Researcher: A lone tryptophan sits on a helix of our target, the MI domain of rabbit eukaryotic translation initiation factor 4 gamma 1. The binder is a nanobody, numbered sequentially along its chain.

The target sequence is: ELEKKSKAIIEEYLHLNDMKEAVQCVQELASPSLLFIFVRHGIESTLERSAIARERMGQLLHQLLCAGHLSTAQYYQGLYEILELAEDMEIDIPHVWLYLAELVTPIMQEGGVPMGELFREIT

The starting design is: EVQLVESGGGLVQPGGSLTLSCAASGFTYPPLVMAWYRQAPGKKRELVAYIILGVVTGYMDSVKGRFTISRDNAKNSVYLQMNSLRAEDTAVYYCAKQRLFSLRLGEEGFGYWGQGTLVTVSS

Predicted structure:
């Protein structure tokens, strides 16, 4: 049931590009401990779509993380479930690794802080 | 146990080139991000380049166009090709791997570091 609702939210978001509505829909799922399912389907659904669709999905996931609606634990769980299948997916999606990297990049750089500054060690 | 071993440093004239290597072993999951950092005498350690999932790269402004980070997945090795070297590139260079199960964005640095390899650029 959560899987079906997640797919519907994702499809509407990728069609309408309405970030505020998508965030509201995710909040109304009221399932914070299961949001890795939303993450997995969001990532998976864009692997055979355009680069713009992948960029927008990455931006939605970043916004959900920044707003505190999606925990980093749930994000990584959904991401790594896809990464475990990526080698097999490569048979049908030759550029799957590039596409996955495109999805991750906004998390690392969004909000005006490059990934390097987020991970920089200050001694 | 995770181990990172850098090599390839040395003395080189300005305008010269070096290739740094980082042999990585002992990790259970594919690293999301790997990076090269450097620390010049009397300065703070700074990010030089990063690579996400082996395909997406980023560079600090002062090295863009001169340095190239790459990854050989088959050998679990990360490389930094340094061209057009300048005196200000003199530093100890470190390979770093993101801590995979630290799921805090912007608060956790890289979890594993090599011992470093010295690059000296002088006339």

Modeller: Every structure and binding outcome here is a computational prediction, not a measurement. The starting design has no reliable pose on the target.

Researcher: What does I52W/L100W, in CDR2 and CDR3, do to the predicted strength of the complex?

Modeller: It weakens it. Tryptophans offer more surface to bury, but no dependable pose emerges, so the start stays.

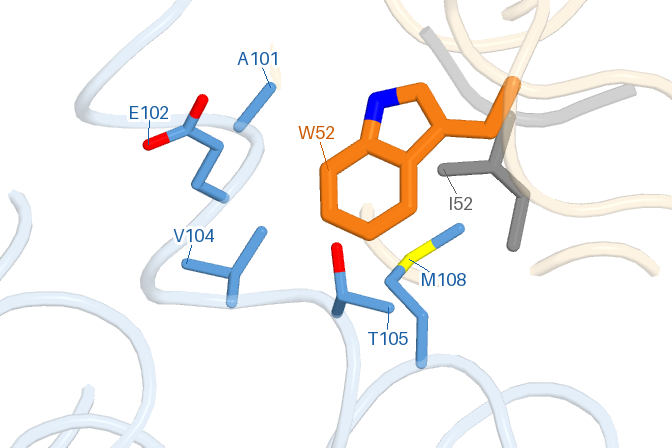
I52W near target A101, V104 and T105, with the old side chain gray, the new orange and target residues blue. These views use one predicted model apiece and draw its polar contacts as dashes; some don't hold up in repeat predictions, and the text doesn't count them.

Researcher: After L100Y/E108I, both in CDR3, does predicted binding go down?

Modeller: Yes, it goes down. Adding a ring and removing a negative charge leaves the placement uncertain, with no contacts to explain the loss.

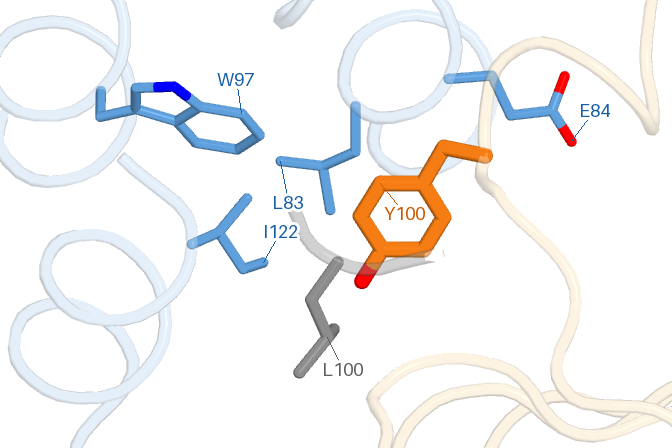
L100Y with target L83, E84, W97 and I122.

Researcher: Does P30Y/F110W, in CDR1 and CDR3, give better predicted affinity than the start?

Modeller: No, about equal. The larger aromatic side chains bring no settled pose, and neither is kept.

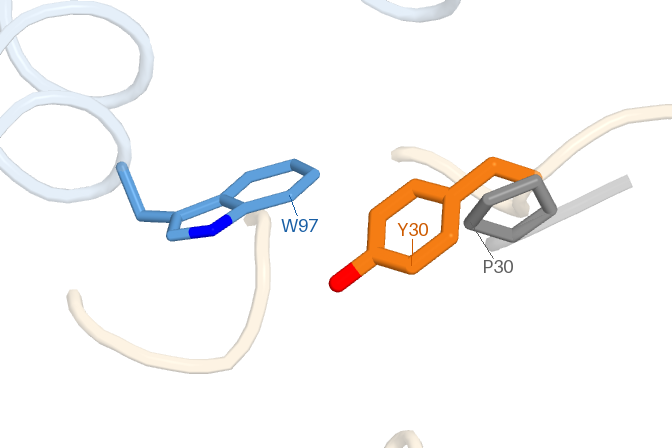
P30Y with target W97.

Researcher: What is the modelled effect of V33T/L103F on binding?

Modeller: Neutral. CDR1 gains a hydroxyl and CDR3 a ring, but the placement remains unresolved and the start stands.

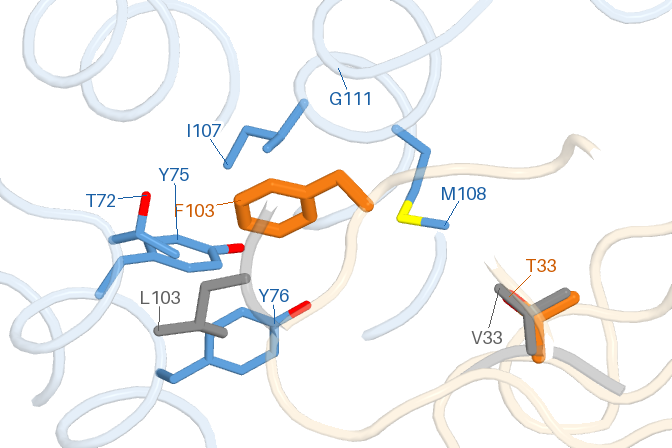
V33T/L103F with target T72, Y75, Y76 and M108.

Researcher: Is Y50D/L53R, in CDR2, predicted to be deleterious to binding?

Modeller: Yes, deleterious. Replacing two largely hydrophobic side chains with charged ones may remove useful packing surface, though there is no trustworthy pose to confirm that.

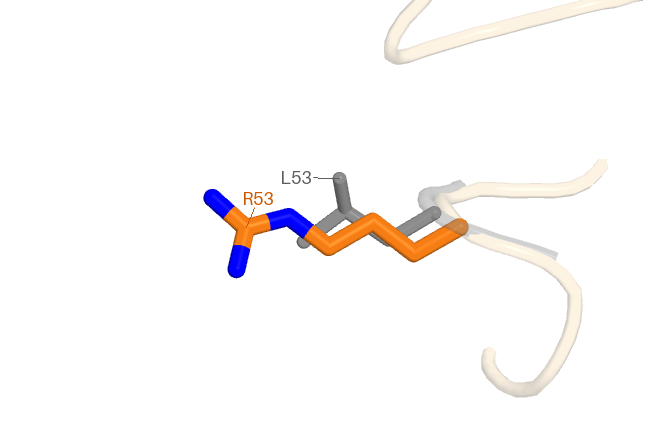
L53R, with no target residue close enough to draw.

Researcher: Judge Y29R/P30Y, in CDR1: does computed binding drop against the start?

Modeller: No, it climbs, and this becomes the best design so far. A credible pose appears, with binder R29 resting against target Y80. Binder Y30 lies against target W97 and hydrogen-bonds through its backbone to Y80. Both new side chains can cover an aromatic face. P30Y brings no gain alongside F110W, so R29 may matter, but it is not tested alone.

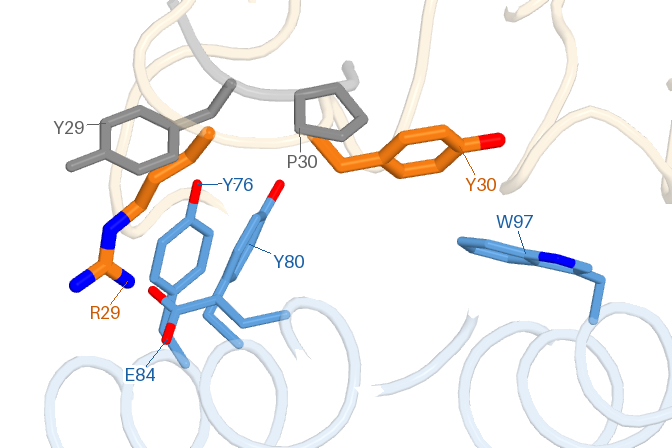
Y29R/P30Y with target Y76, Y80, E84 and W97.

Researcher: What does Y30P/L100P do to the predicted strength of that complex?

Modeller: It probably weakens it, so it is not kept. Binder P30 retains the backbone bond to target Y80 but loses W97, a plausible cost of removing the aromatic ring. Binder position 100 has no stable contact before or after. The pose also moves, separating binder L32 from target Y80 and binder Y50 from target M115.

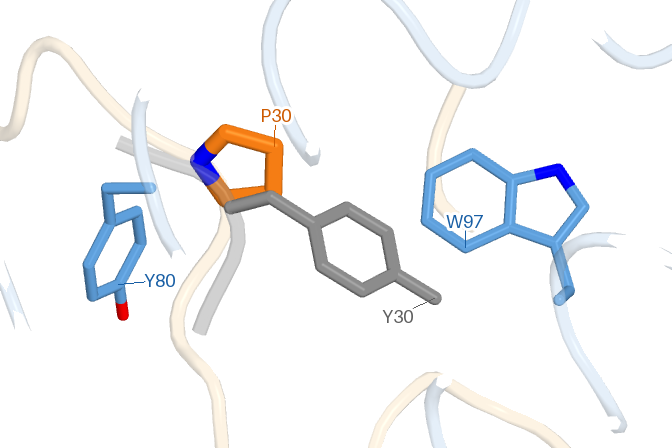
Y30P with target Y80 and W97.

Researcher: After I52L/R104T, in CDR2 and CDR3, is binding expected to go down?

Modeller: No, it goes up slightly, and both changes carry forward. Binder I52 meets target T105, whereas L52 reaches A101, V104 and M115, a nonpolar patch suited to leucine. Binder R104 only grazes target G112, while T104 hydrogen-bonds to the backbone of target Q109. Either change could supply the gain, which comes despite binder L53 leaving target L83.

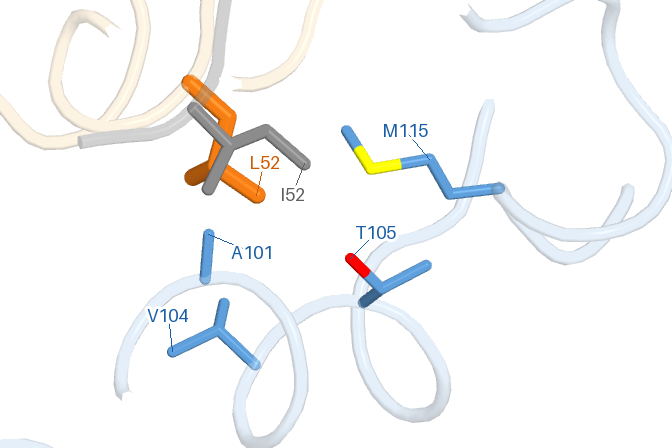
I52L with target A101, V104, T105 and M115.

Researcher: Does Q98L/T104L, in CDR3, give better predicted affinity than the best design so far?

Modeller: No, far poorer, and the candidate is dropped. It has no reliable pose. Binder Q98 only brushes target Y76 and M108, but binder T104 supplies a hydroxyl for the bond to target Q109. Leucine cannot replace that, which may explain the loss.

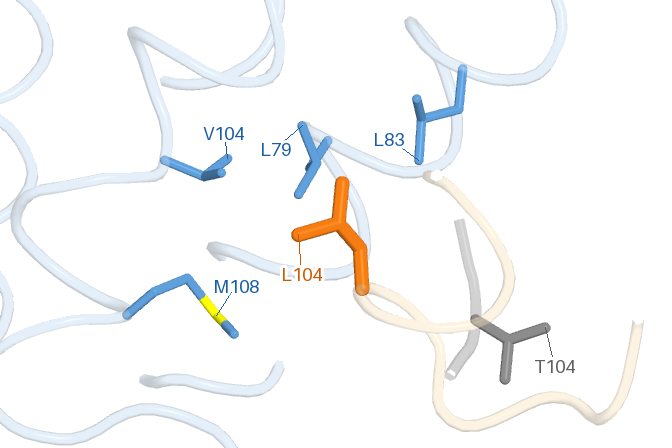
T104L with target L79, L83, V104 and M108.

Researcher: What is the modelled effect on binding of Q98L/F101E, also in CDR3?

Modeller: Positive, and both are kept. Binder L98 just skims target M108, and E101 lies against target A73 and Y76 as the phenylalanine does. Binder L100 gains target Y80, while binder L32 loses L79 and Y80. These contacts do not clearly explain the gain. Since Q98L is tolerated here, T104L looks the likelier cause of the previous loss.

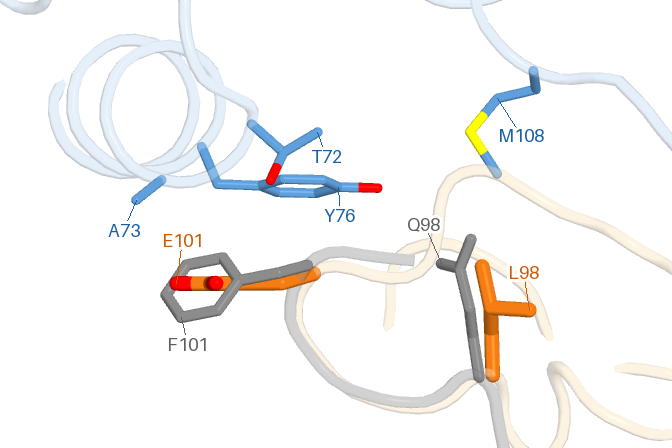
Q98L/F101E with target T72, A73, Y76 and M108.

Researcher: Is Y50E/L103E, in CDR2 and CDR3, predicted to harm binding?

Modeller: Yes, so it is set aside. Binder E50 keeps the tyrosine's bond to the target M115 backbone, but trades contact with F119 for L118. Binder L103 nestles against target T72 and Y76 and bonds backbone to backbone with Q109, whereas E103 merely grazes T72 and G111. The pose moves, and binder L105 also loses its bond to Q109. Charge seems ill suited to one or both of these packing positions.

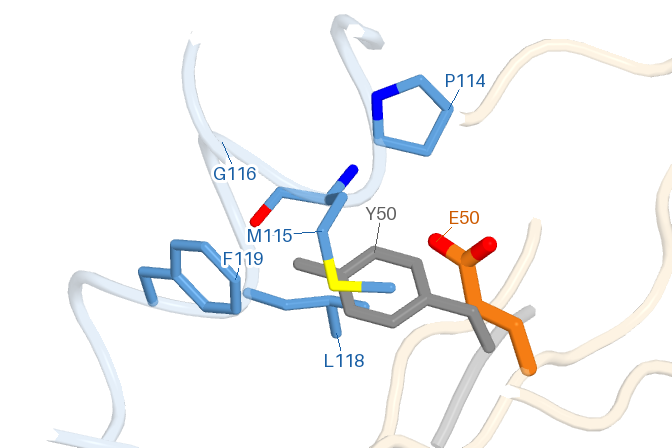
Y50E with target M115, L118 and F119.

Researcher: Judge Y30R/L100P, in CDR1 and CDR3: does computed binding drop?

Modeller: No, it climbs, making this the best design so far. Binder R30 still lies against target W97, as arginine often does with aromatic rings, but gives up the backbone bond to Y80. Binder P100 keeps the leucine's contact with Y80 and adds its own backbone bond there. Binder R29 also gains a salt bridge with target E84. L100P appears in an earlier, probably poorer candidate too, so its value may depend on the surrounding sequence.

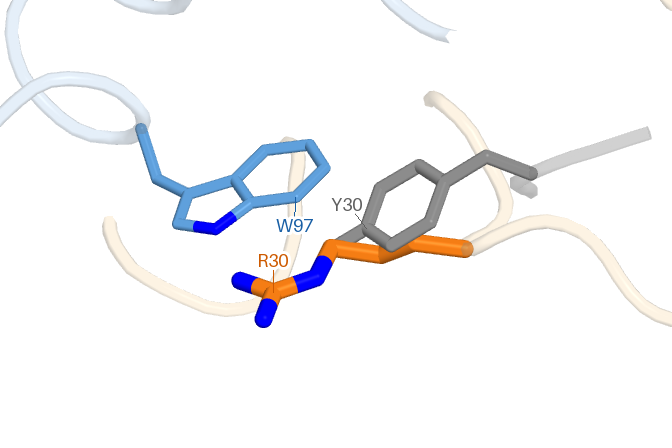
Y30R with target W97.

Researcher: What does R30M/S102N, in the same loops, do to the predicted strength of the complex?

Modeller: It weakens it, and neither change stays. Binder M30 keeps target W97 and regains the backbone bond to Y80. However, binder S102 bonds through its backbone to target Y76, and N102 has no lasting contact. The pose shifts, and binder Y50 stops packing against target M115. Losing the small serine may disturb CDR3, though losing the arginine could also count.

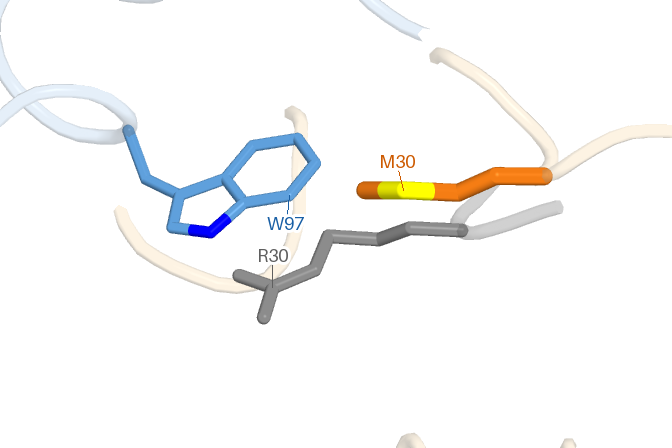
R30M with target W97.

Researcher: After R30F/Y50A, in CDR1 and CDR2, does predicted binding go down?

Modeller: Yes, so the candidate is discarded. Binder F30 covers target W97 and bonds through its backbone to Y80, but binder R29 loses its salt bridge. Binder A50 has neither ring nor hydroxyl, so the packing and hydrogen bond at target M115 dwindle to a light touch. Either loss could contribute.

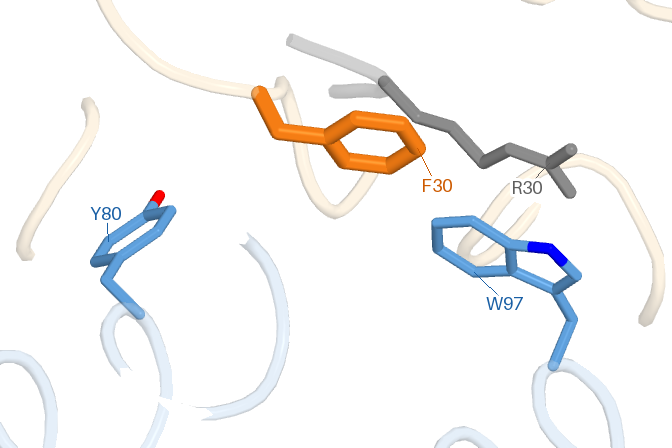
R30F with target Y80 and W97.

Researcher: Does E101M/T104H, in CDR3, give better predicted affinity than the best design so far?

Modeller: No, about equal, so it is not adopted. Binder E101 by now only skims target T72 and Y76, while M101 fits against both and A73. Binder H104 still hydrogen-bonds to target Q109, but binder P100 loses its bond to target Y80. The gains and losses may cancel.

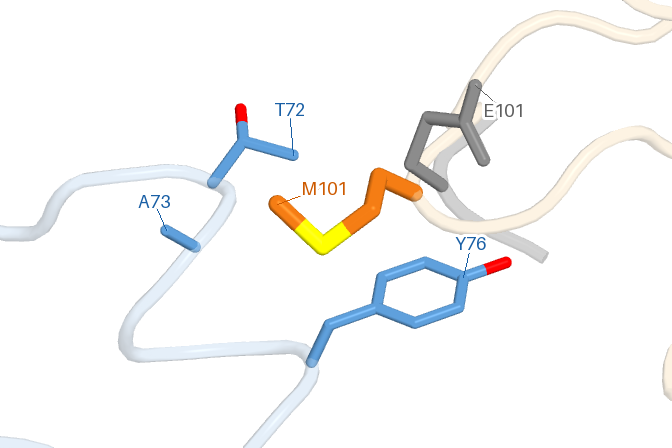
E101M with target T72, A73 and Y76.

Researcher: What is the modelled effect on binding of L52N/E101Q, in CDR2 and CDR3?

Modeller: Strongly negative, with no dependable pose left. Binder L52 sits against target A101, where a polar amide would probably be costly to bury. Binder position 101 makes only light contact and accepts phenylalanine, glutamate or methionine, so L52N is the likelier cause, though it is not isolated.

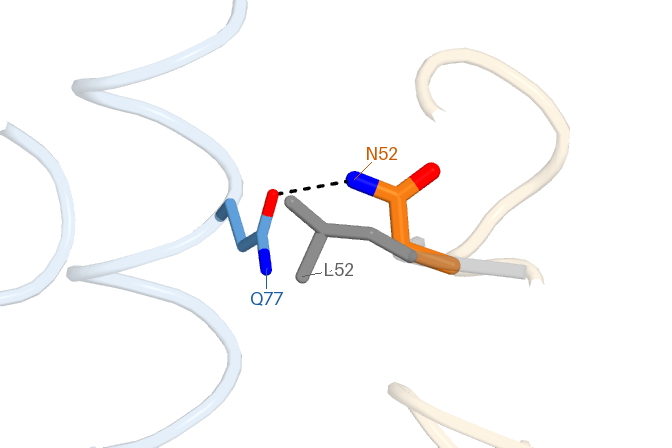
L52N with target Q77.

Researcher: Which design is best overall?

Modeller: The one reached with Y30R/L100P. Relative to the start, it carries Y29R/P30R/I52L/Q98L/L100P/F101E/R104T. Its predicted binding is far better, with moderate confidence in the interface.

Its sequence is: EVQLVESGGGLVQPGGSLTLSCAASGFTRRPLVMAWYRQAPGKKRELVAYILLGVVTGYMDSVKGRFTISRDNAKNSVYLQMNSLRAEDTAVYYCAKLRPESLTLGEEGFGYWGQGTLVTVSS

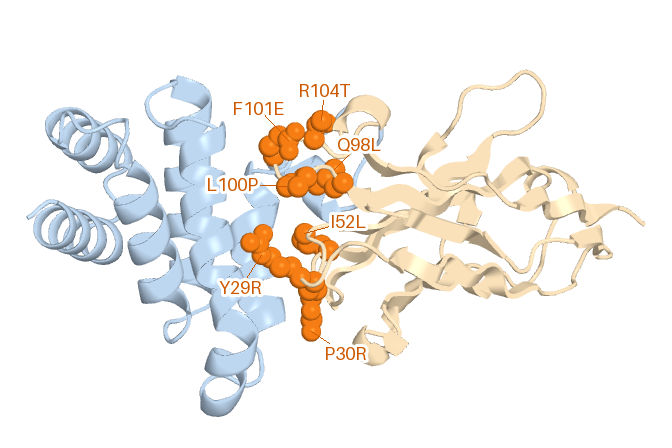
The final complex, with the target pale blue, the binder pale orange and side chains that differ from the start as orange spheres.

Researcher: What does this target want from a binder?

Modeller: The predictions favor nonpolar packing along its helices, supported by hydrogen bonds to its loop backbone. In CDR1, they favor arginine at 29 to pair with target E84, and arginine at 30 to cover target W97. In CDR2, they favor tyrosine at 50 against target M115, with aliphatic L52, L53, V55 and V56 over the patch around target W97 and A101.

In CDR3, binder P100 and the small S102 offer backbone bonds to target Y80 and Y76 respectively. Binder L103 and L105 add nonpolar packing and pair their backbones with target Q109, while position 104 suits a side chain that also bonds to Q109, such as threonine or histidine.

Because the changes come in pairs, the warnings are inferences. The predictions argue against charge at binder 50, 53 or 103, alanine at 50, and asparagine at 102. The largest predicted losses accompany asparagine at 52 and leucine at 104, which suggests keeping the first position nonpolar and the second able to hydrogen-bond.